# Shaping a minibinder against a HIRAN protein

The target is a HIRAN protein from a Porticoccaceae bacterium, possibly a single domain of it.

Target sequence: MAQLMKRRDFINNLLVLPVLGFFPAGQPVVKPTTDQTGDLLLQETPIAGFHYYDGEIIFYDLYSGMALELRREPDNRKDSNAIEIYCPLGKLGYVPRAANTTLAQMMDRGIALKAELTQVKESIDTWEMARFKVWV

Starting binder, 68 residues: QRERAILRAYMESRREYAIENRALRKRRAAEEGVSESDVEEDESPDSEFGLIKQRFIARFAARLRALQ

Predicted complex (target, then binder):
């Protein structure tokens, strides 16, 4: 069954959504990208708050391709759309507020999201140290 | 090269800072009954957060001197 319904078929049904509702007047449009496995890249961003949690502590254990776990934090007092980012070794931070609304709504509707690191880089700028992608 | 060594010294000093900072934030969060993200970091020179920042500066400076 799963081999007969590839991820591409699922993604094509989502393409009628107007770019995940990110653009009421000038929001960036998430461009769907599929590969031969049918995966759809939703976004690639820095990690918000990376310096506040475990990221710099475990920095040299991090690598591009490392699997991440996204956890909804709807009771976050500062942002009800908050999504935590974990790796096996600890908490890395949050999905950036500017990019979390659509992902939060998808997760609240039971859509499984996949995530992994795409950039791990020594830098004096924490915004450049770690980036991650989210896909379905 | 020298630039990469300086960057590594910075990253190691940041690691030590992050360990101390995270530990203090967890303690303050538990004492105040809030999440870590809600803890206010008072960096005045004689505060606990300020002292952690001063240790970071001192450690980074020491590592830089060792590279010369």
């Amino acid at each position: 069954m799963a081999q007969l319904m590839k991820r591409r078929d699922f993604i094509n049904n989502l393409l009628v959504l107007p770019v995940l509702g990110f653009f009421p007047a000038g929001q960036p449009v998430v461009k769907p990208t599929t590969d031969q496995t049918g995966d759809l890249l939703l976004q690639e961003t820095p990690i918000a708050g990376f310096h506040y949690y475990d990221g710099e502590i475990i920095f040299y254990d991090l690598y591009s391709g490392m699997a991440l776990e996204l956890r909804r934090e709807p009771d976050n007092r500062k942002d009800s759309n908050a999504i935590e980012i974990y790796c096996p070794l600890g908490k890395l931070g949050y999905v950036p507020r500017a990019a979390n609304t659509t992902l939060a709504q998808m997760m609240d509707r039971g859509i499984a999201l996949k995530a992994e690191l795409t950039q791990v880089k020594e830098s004096i700028d924490t915004w450049e140290m770690a980036r991650f992608k989210v896909w379905v | 090269q020298r630039e990469r060594a300086i960057l590594r010294a910075y990253m190691e000093s940041r690691r030590e800072y992050a360990i101390e900072n995270r530990a203090l934030r967890k303690r303050r969060a538990a004492e105040e009954g809030v999440s870590e993200s809600d803890v206010e970091e008072d960096e005045s020179p004689d505060s606990e957060f300020g002292l952690i920042k001063q240790r970071f500066i001192a450690r980074f400076a020491a590592r830089l001197r060792a590279l010369q």

The site mixes nonpolar surface with negative charge. The target's Tyr52, Tyr53, Ile57, Phe59 and Tyr60 share a stretch with its acidic Asp54 and Glu56, while its Glu122, Ser123, Ile124 and Met129 lie nearby. The binder meets this surface with its first helix and the following loop.

Every structure and every effect on binding here is computed, not measured. Each trial mutates the template, meaning the best binder so far.

## The first helix and the loop

Suppose we mutate alanine 18 to leucine and glutamate 36 to leucine. What happens to binding? It is predicted to weaken greatly. Binder Ala18 rests against target Ile57, while binder Glu36 only grazes target Tyr52 and Tyr53. Leucine may be too large for position 18, but the variant has no reliable placement in which to check.

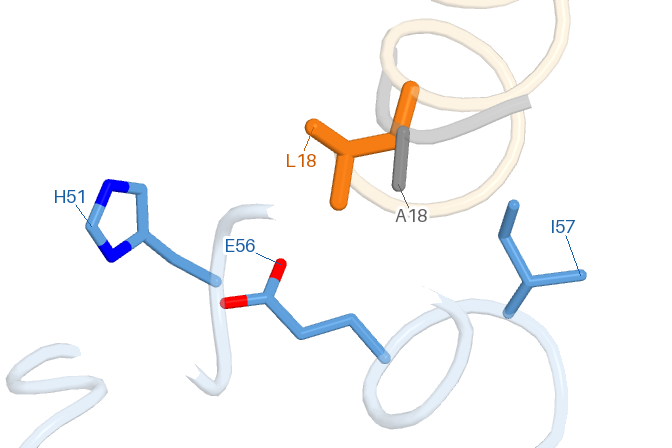
Alanine 18 to leucine near target His51, Glu56 and Ile57, with the old side chain gray, the new one orange and target residues blue. Dashes in these pictures mark polar contacts in a single prediction; some don't hold up in repeat predictions, and the text doesn't count them.

Would leucine 7 to proline with alanine 18 to leucine make a stronger or a weaker candidate? Far weaker, the prediction says. Binder Leu7 normally lies against target Glu122 and Ser123, and no convincing complex emerges here. Proline tends to break helices, though crowding at position 18 could also contribute.

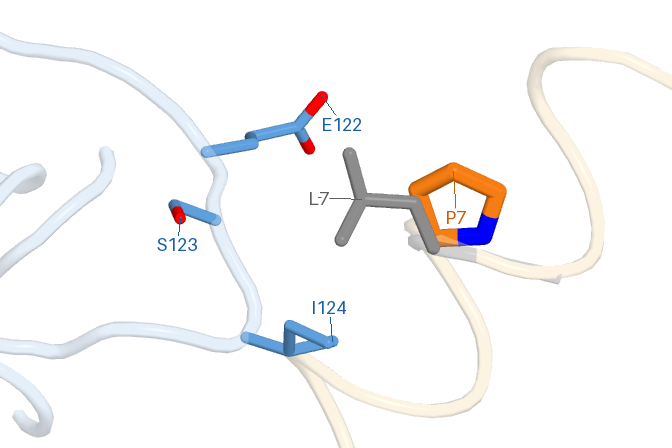
Leucine 7 to proline, overlaid on the template's pose, beside target Glu122, Ser123 and Ile124.

If we change leucine 7 to histidine, glutamate 36 to isoleucine and aspartate 38 to glutamine, do we lose affinity? Yes, predicted affinity falls sharply, and the binder's position becomes uncertain. Histidine makes a packing position more polar, and neutral glutamine cannot keep the salt bridge from binder Asp38 to target Lys78. Either could matter.

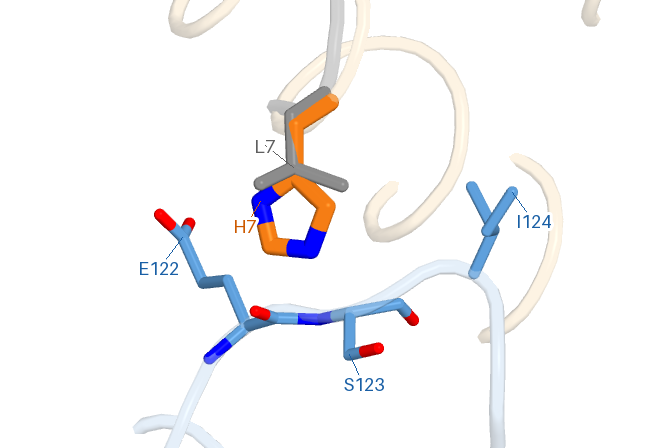
Leucine 7 to histidine, overlaid on the template's pose, beside target Glu122, Ser123 and Ile124.

## Around the target's Phe59 and Glu122

Imagine introducing arginine 8 to valine, methionine 11 to arginine, arginine 22 to phenylalanine and glutamate 41 to lysine. How does binding respond? It is expected to weaken severely. Binder Arg8 and Arg22 form salt bridges with target Glu122 and Asp54, respectively, which neither replacement can make. Binder Met11 nestles among target Phe59, Glu122 and Met129, where arginine may fit poorly. With no dependable pose, the causes stay entangled.

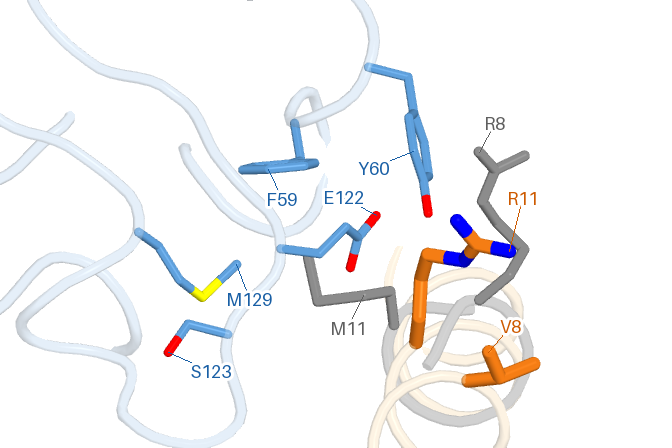
Methionine 11 to arginine and arginine 8 to valine near target Phe59, Tyr60, Glu122 and Met129.

Is the binder stronger or weaker with arginine 8 to glutamate, methionine 11 to phenylalanine, arginine 14 to phenylalanine and glutamate 36 to lysine? Much weaker, as modelled, with no settled placement. Position 8 would now present an acid to target Glu122, and position 14 cannot keep its salt bridge with target Glu56. Poorer charge matching is a plausible cause.

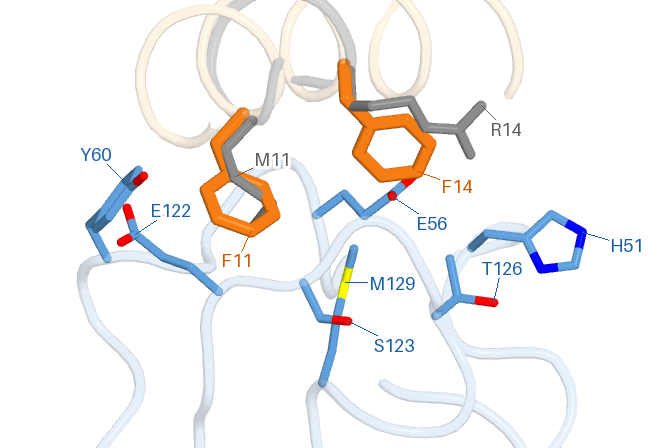
Methionine 11 and arginine 14, each to phenylalanine, overlaid on the template's pose near target Glu56, Glu122 and Met129.

Do we sacrifice affinity with leucine 7 to tyrosine, tyrosine 10 to asparagine and arginine 22 to methionine? Yes, the predicted loss is large. Binder Tyr10 covers target Ile124, which small, polar asparagine would probably do poorly, and methionine has no charge to offer target Asp54. No trustworthy complex emerges.

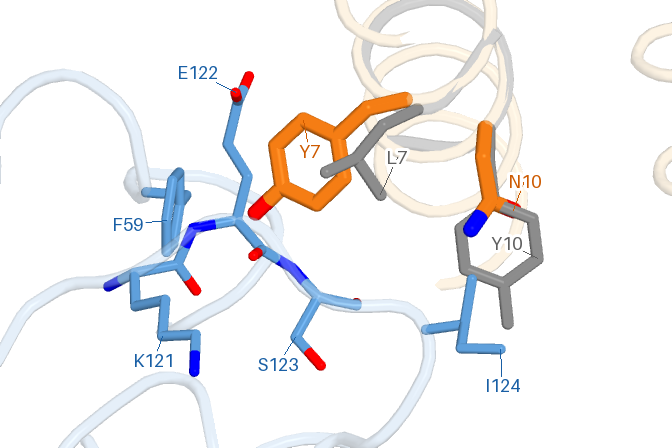
Leucine 7 to tyrosine and tyrosine 10 to asparagine, overlaid on the template's pose near target Glu122, Ser123 and Ile124.

Suppose we make methionine 11 to tyrosine and glutamate 12 to arginine. What becomes of binding? It is predicted to weaken greatly, leaving the pose unresolved. Binder Glu12 merely brushes target Tyr60, so suspicion leans toward position 11, where a rigid ring may not fit as flexible methionine does. The pairing leaves this unproven.

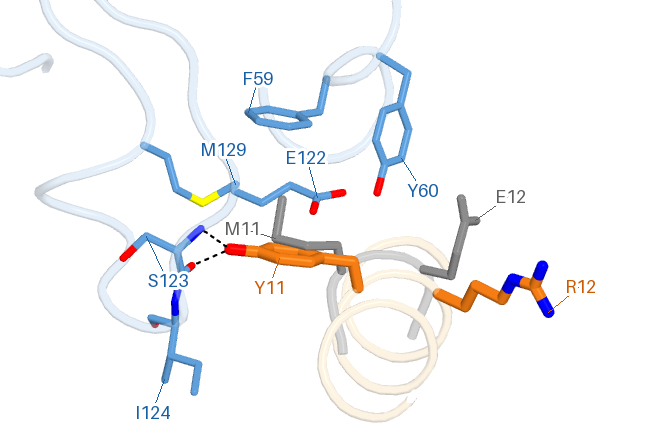
Methionine 11 to tyrosine and glutamate 12 to arginine near target Phe59, Tyr60 and Met129.

## From the target's Ile124 to its Tyr52

Would leucine 7 to methionine, arginine 25 to phenylalanine, glutamate 36 to alanine and aspartate 38 to glycine strengthen or weaken the candidate? They weaken it, by prediction. In a shifted pose, binder Met7 adds contact with target Ile124, and binder Ala36 meets target Tyr53. However, position 25 loses its hydrogen bond to the backbone of target Tyr52, and the salt bridge to target Lys78 disappears. The new packing apparently does not compensate.

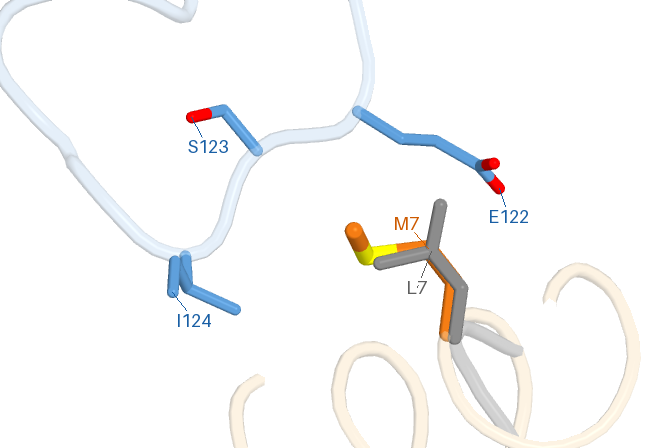
Leucine 7 to methionine near target Glu122, Ser123 and Ile124, with the template overlaid on the new pose.

If we make arginine 14 to phenylalanine and glutamate 41 to lysine, does affinity drop? Yes, computed affinity drops steeply, and the binder cannot be reliably placed. Losing the salt bridge to target Glu56 is a likely contributor, although binder Glu41, which leans on target Tyr52, also has its charge reversed.

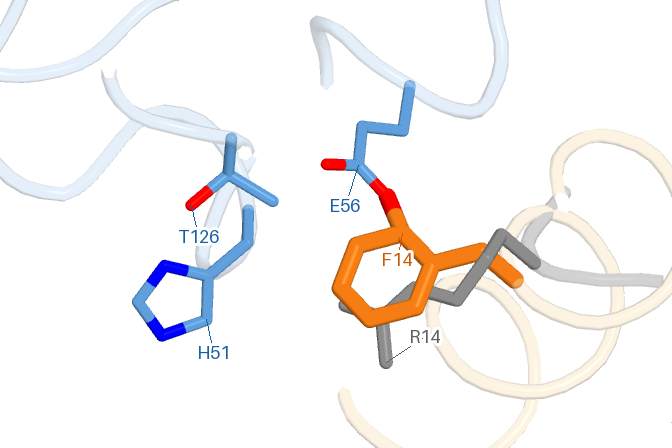
Arginine 14 to phenylalanine near target His51, Glu56 and Thr126.

Consider leucine 7 to phenylalanine, tyrosine 10 to phenylalanine, glutamate 12 to alanine and isoleucine 57 to glutamate. What happens to binding? It is expected to weaken. Both new rings touch target Ile124, but position 7 leaves target Glu122 and Ser123. As the pose shifts, binder Met11 also loses target Glu122, and a new hydrogen bond from binder Ser37 to target Asn76 seems insufficient. Binder position 57 makes no lasting target contact either way.

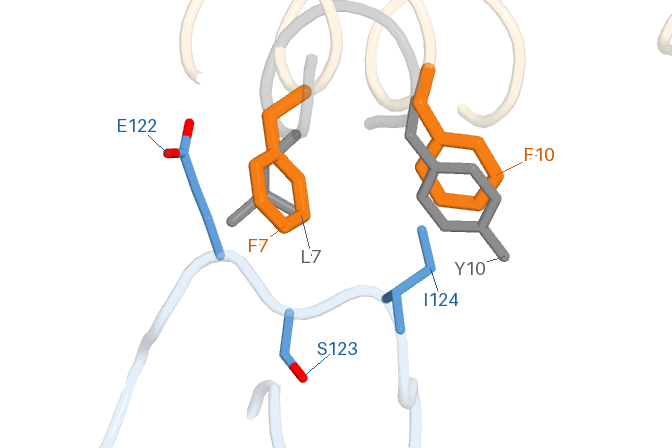
Leucine 7 and tyrosine 10, each to phenylalanine, beside target Glu122, Ser123 and Ile124.

Is a variant with arginine 4 to alanine, arginine 8 to histidine, methionine 11 to phenylalanine and serine 37 to alanine stronger or weaker? Far weaker in the prediction, with no clear pose. Histidine is unlikely to reproduce binder Arg8's bonds to target Tyr60 and Glu122, and a ring at position 11 again accompanies a large loss.

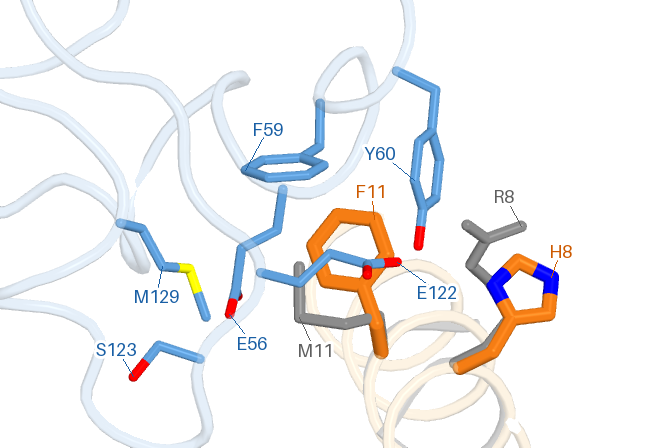
Methionine 11 to phenylalanine and arginine 8 to histidine, overlaid on the template's pose near target Phe59, Tyr60 and Glu122.

Do asparagine 21 to tyrosine, aspartate 38 to serine, glutamate 43 to leucine and isoleucine 57 to glutamate cost affinity? No, predicted affinity rises, and all four enter the template. Binder position 21, previously without a steady partner, now sets a ring against target Tyr52. This aromatic contact may outweigh losing the salt bridge to target Lys78 and binder Arg25's hydrogen bond. Binder positions 43 and 57 make no steady contact, though indirect effects are possible.

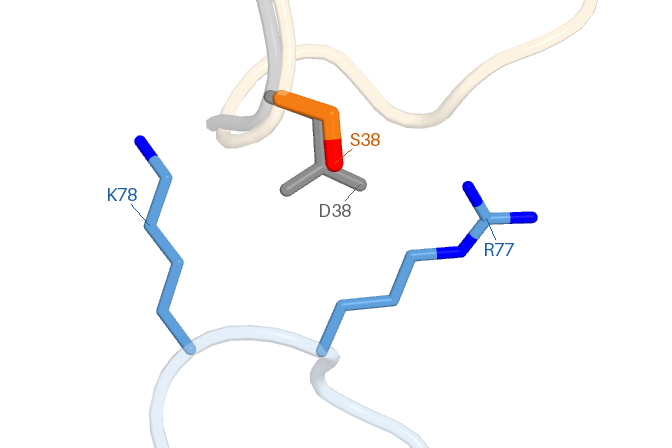
Aspartate 38 to serine near target Arg77 and Lys78, with the previous template overlaid on the new pose.

## Opposite the target's Glu56 and Ile57

Suppose this template receives arginine 14 to tyrosine and alanine 18 to tyrosine. How does binding change? It is predicted to weaken. These positions leave target Glu56 and Ile57 for target Pro32 and Phe22 as the binder adopts a different pose. The original site may not accommodate the added bulk and lost charge.

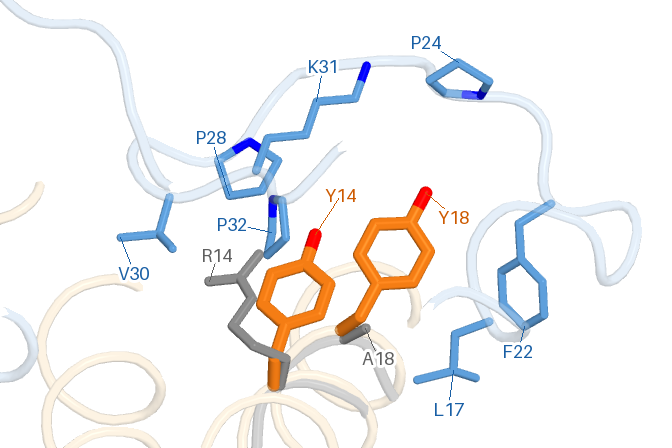
Arginine 14 and alanine 18, each to tyrosine, near target Phe22 and Pro32, with the template overlaid on the new pose.

Would methionine 11 to isoleucine, arginine 15 to histidine and phenylalanine 60 to alanine give a stronger or a weaker binder? A much weaker one, as computed, with no credible placement. Binder Arg15 hydrogen-bonds to the backbone of target Ile57, which histidine may not reach. Branched isoleucine could fit poorly at position 11, and removing the second helix's Phe60 ring could loosen the binder's fold.

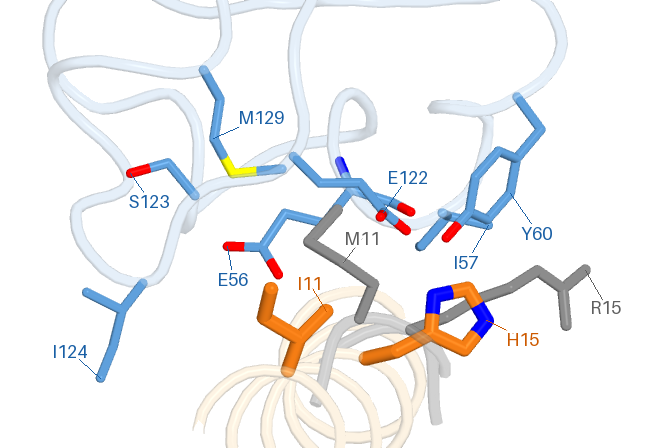
Methionine 11 to isoleucine and arginine 15 to histidine near target Ile57, Glu122 and Met129.

If we make arginine 14 to lysine, glutamate 41 to phenylalanine and glutamate 57 to aspartate, do we lose affinity? Yes, modelled affinity falls greatly. The binder moves, and its Lys14 meets target Leu17 and Leu42 instead of target Glu56. Positive charge alone may not replace arginine's reach and broad hydrogen-bonding tip, although the other mutations could drive the move.

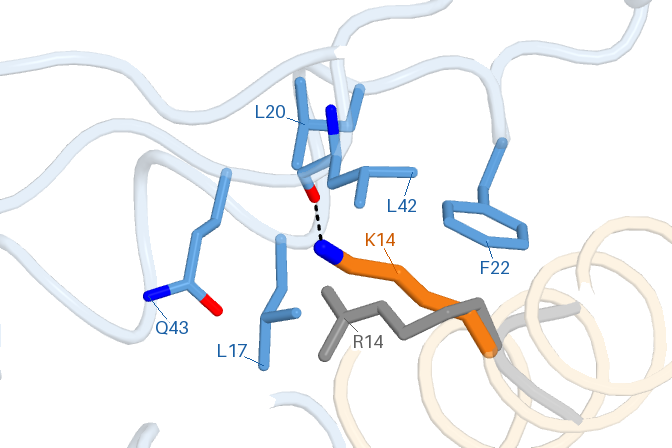
Arginine 14 to lysine near target Leu17 and Leu42, with the template overlaid on the new pose.

## The target's Tyr53 and the binder's loop

Imagine adding arginine 25 to methionine and phenylalanine 49 to tryptophan. What happens to binding? It is predicted to improve, and both mutations join the template. Binder Arg25 only skims target Tyr52 and Tyr53 by this stage, whereas methionine settles against the latter, a natural match for an aromatic face. The shifted pose also lets binder Ser37 hydrogen-bond to target Glu73. Binder Trp49 has no steady target contact, so any contribution is probably indirect.

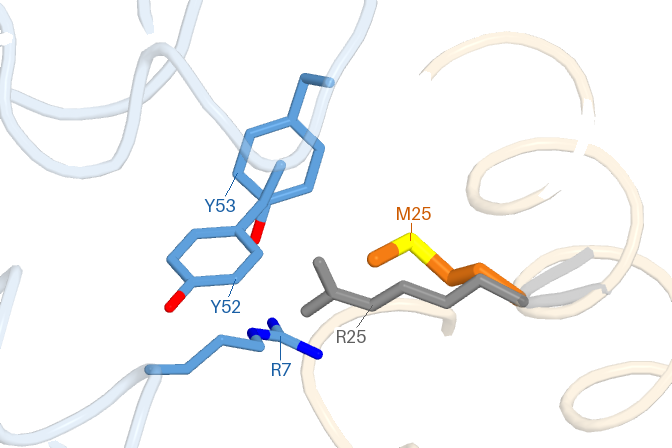
Arginine 25 to methionine near target Tyr52 and Tyr53, with the previous template overlaid on the new pose.

Is the candidate stronger or weaker with arginine 14 to tyrosine, valine 34 to glutamate and leucine 43 to glutamine? Far weaker, by prediction. The binder docks differently, with its Tyr14 against target Val29, Lys31 and Pro32 and its Gln43 hydrogen-bonded, backbone to backbone, with target Gly26. Once more, a poorer outcome accompanies losing the salt bridge to target Glu56.

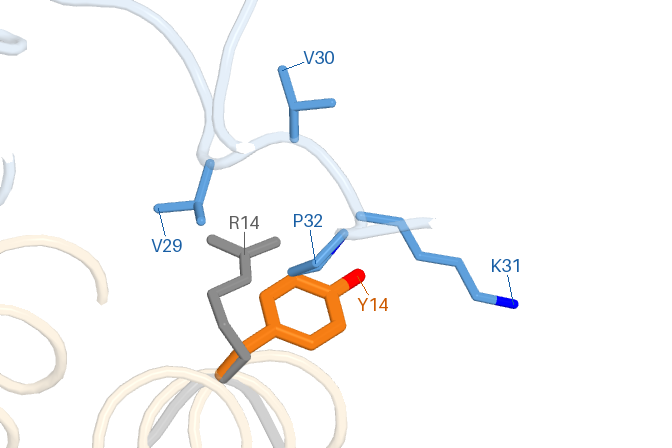
Arginine 14 to tyrosine near target Val29, Lys31 and Pro32, with the template overlaid on the new pose.

Do we give up affinity with glutamine 1 to serine, glutamate 36 to aspartate and leucine 64 to valine? No, we gain predicted affinity, and all three are kept. With a shift in pose, binder position 36 goes from no steady contact to a salt bridge with target Lys91, which may outweigh repulsion from nearby target Glu84. The other two positions have no lasting target contact, but their effects cannot be separated.

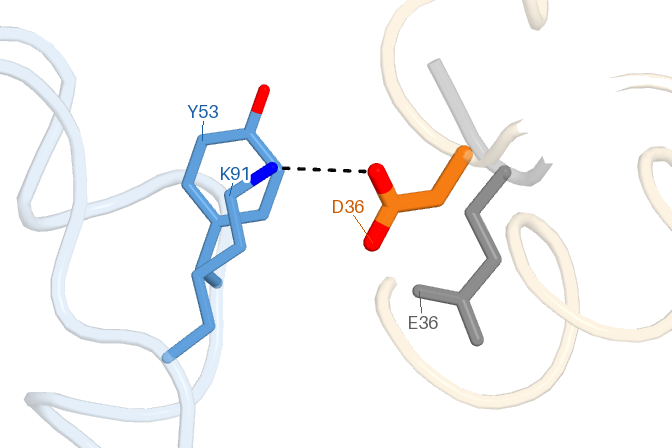
Glutamate 36 to aspartate near target Tyr53 and Lys91.

## The whole interface

This last template is the best design overall, predicted to bind far better than the start.

Final sequence: SRERAILRAYMESRREYAIEYRALMKRRAAEEGVSDSSVEEDLSPDSEWGLIKQRFEARFAARVRALQ

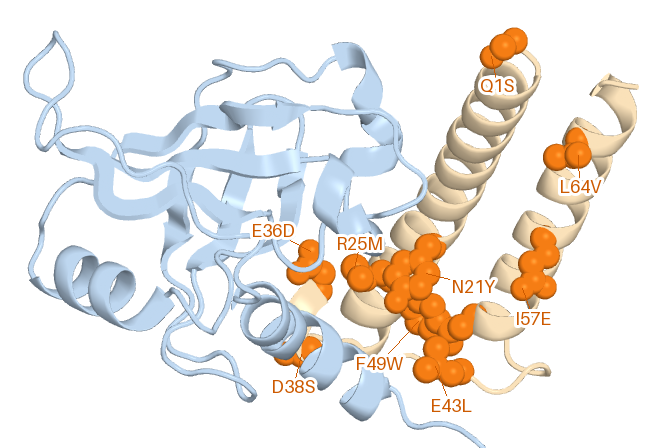
The final complex, with the target pale blue, the binder pale orange and side chains that differ from the start as orange spheres.

What does this target want? The predictions favor keeping the first helix's packing face: binder Leu7 against target Glu122 and Ser123, binder Tyr10 over target Ile124, and the binder's flexible Met11 beside target Phe59 and Met129. The binder's small Ala18 and nonpolar Ile19 cover target Ile57. They also favor arginines at binder positions 14 and 22, paired with target Glu56 and Asp54, and at 15, reaching the backbone of target Ile57.

Further along, they favor an aromatic ring at binder position 21 and methionine at 25, facing target Tyr52 and Tyr53. In the loop, aspartate at 36 and serine at 37 engage target Lys91 and Glu73, while the original salt bridge to target Lys78 appears dispensable.

Because mutations always come in groups, each preference is an inference. With that caution, the predictions argue against replacing the binder's Arg14, even with lysine, exchanging its Leu7 or Met11, enlarging its Ala18, or removing the positive charges that face the target's acids.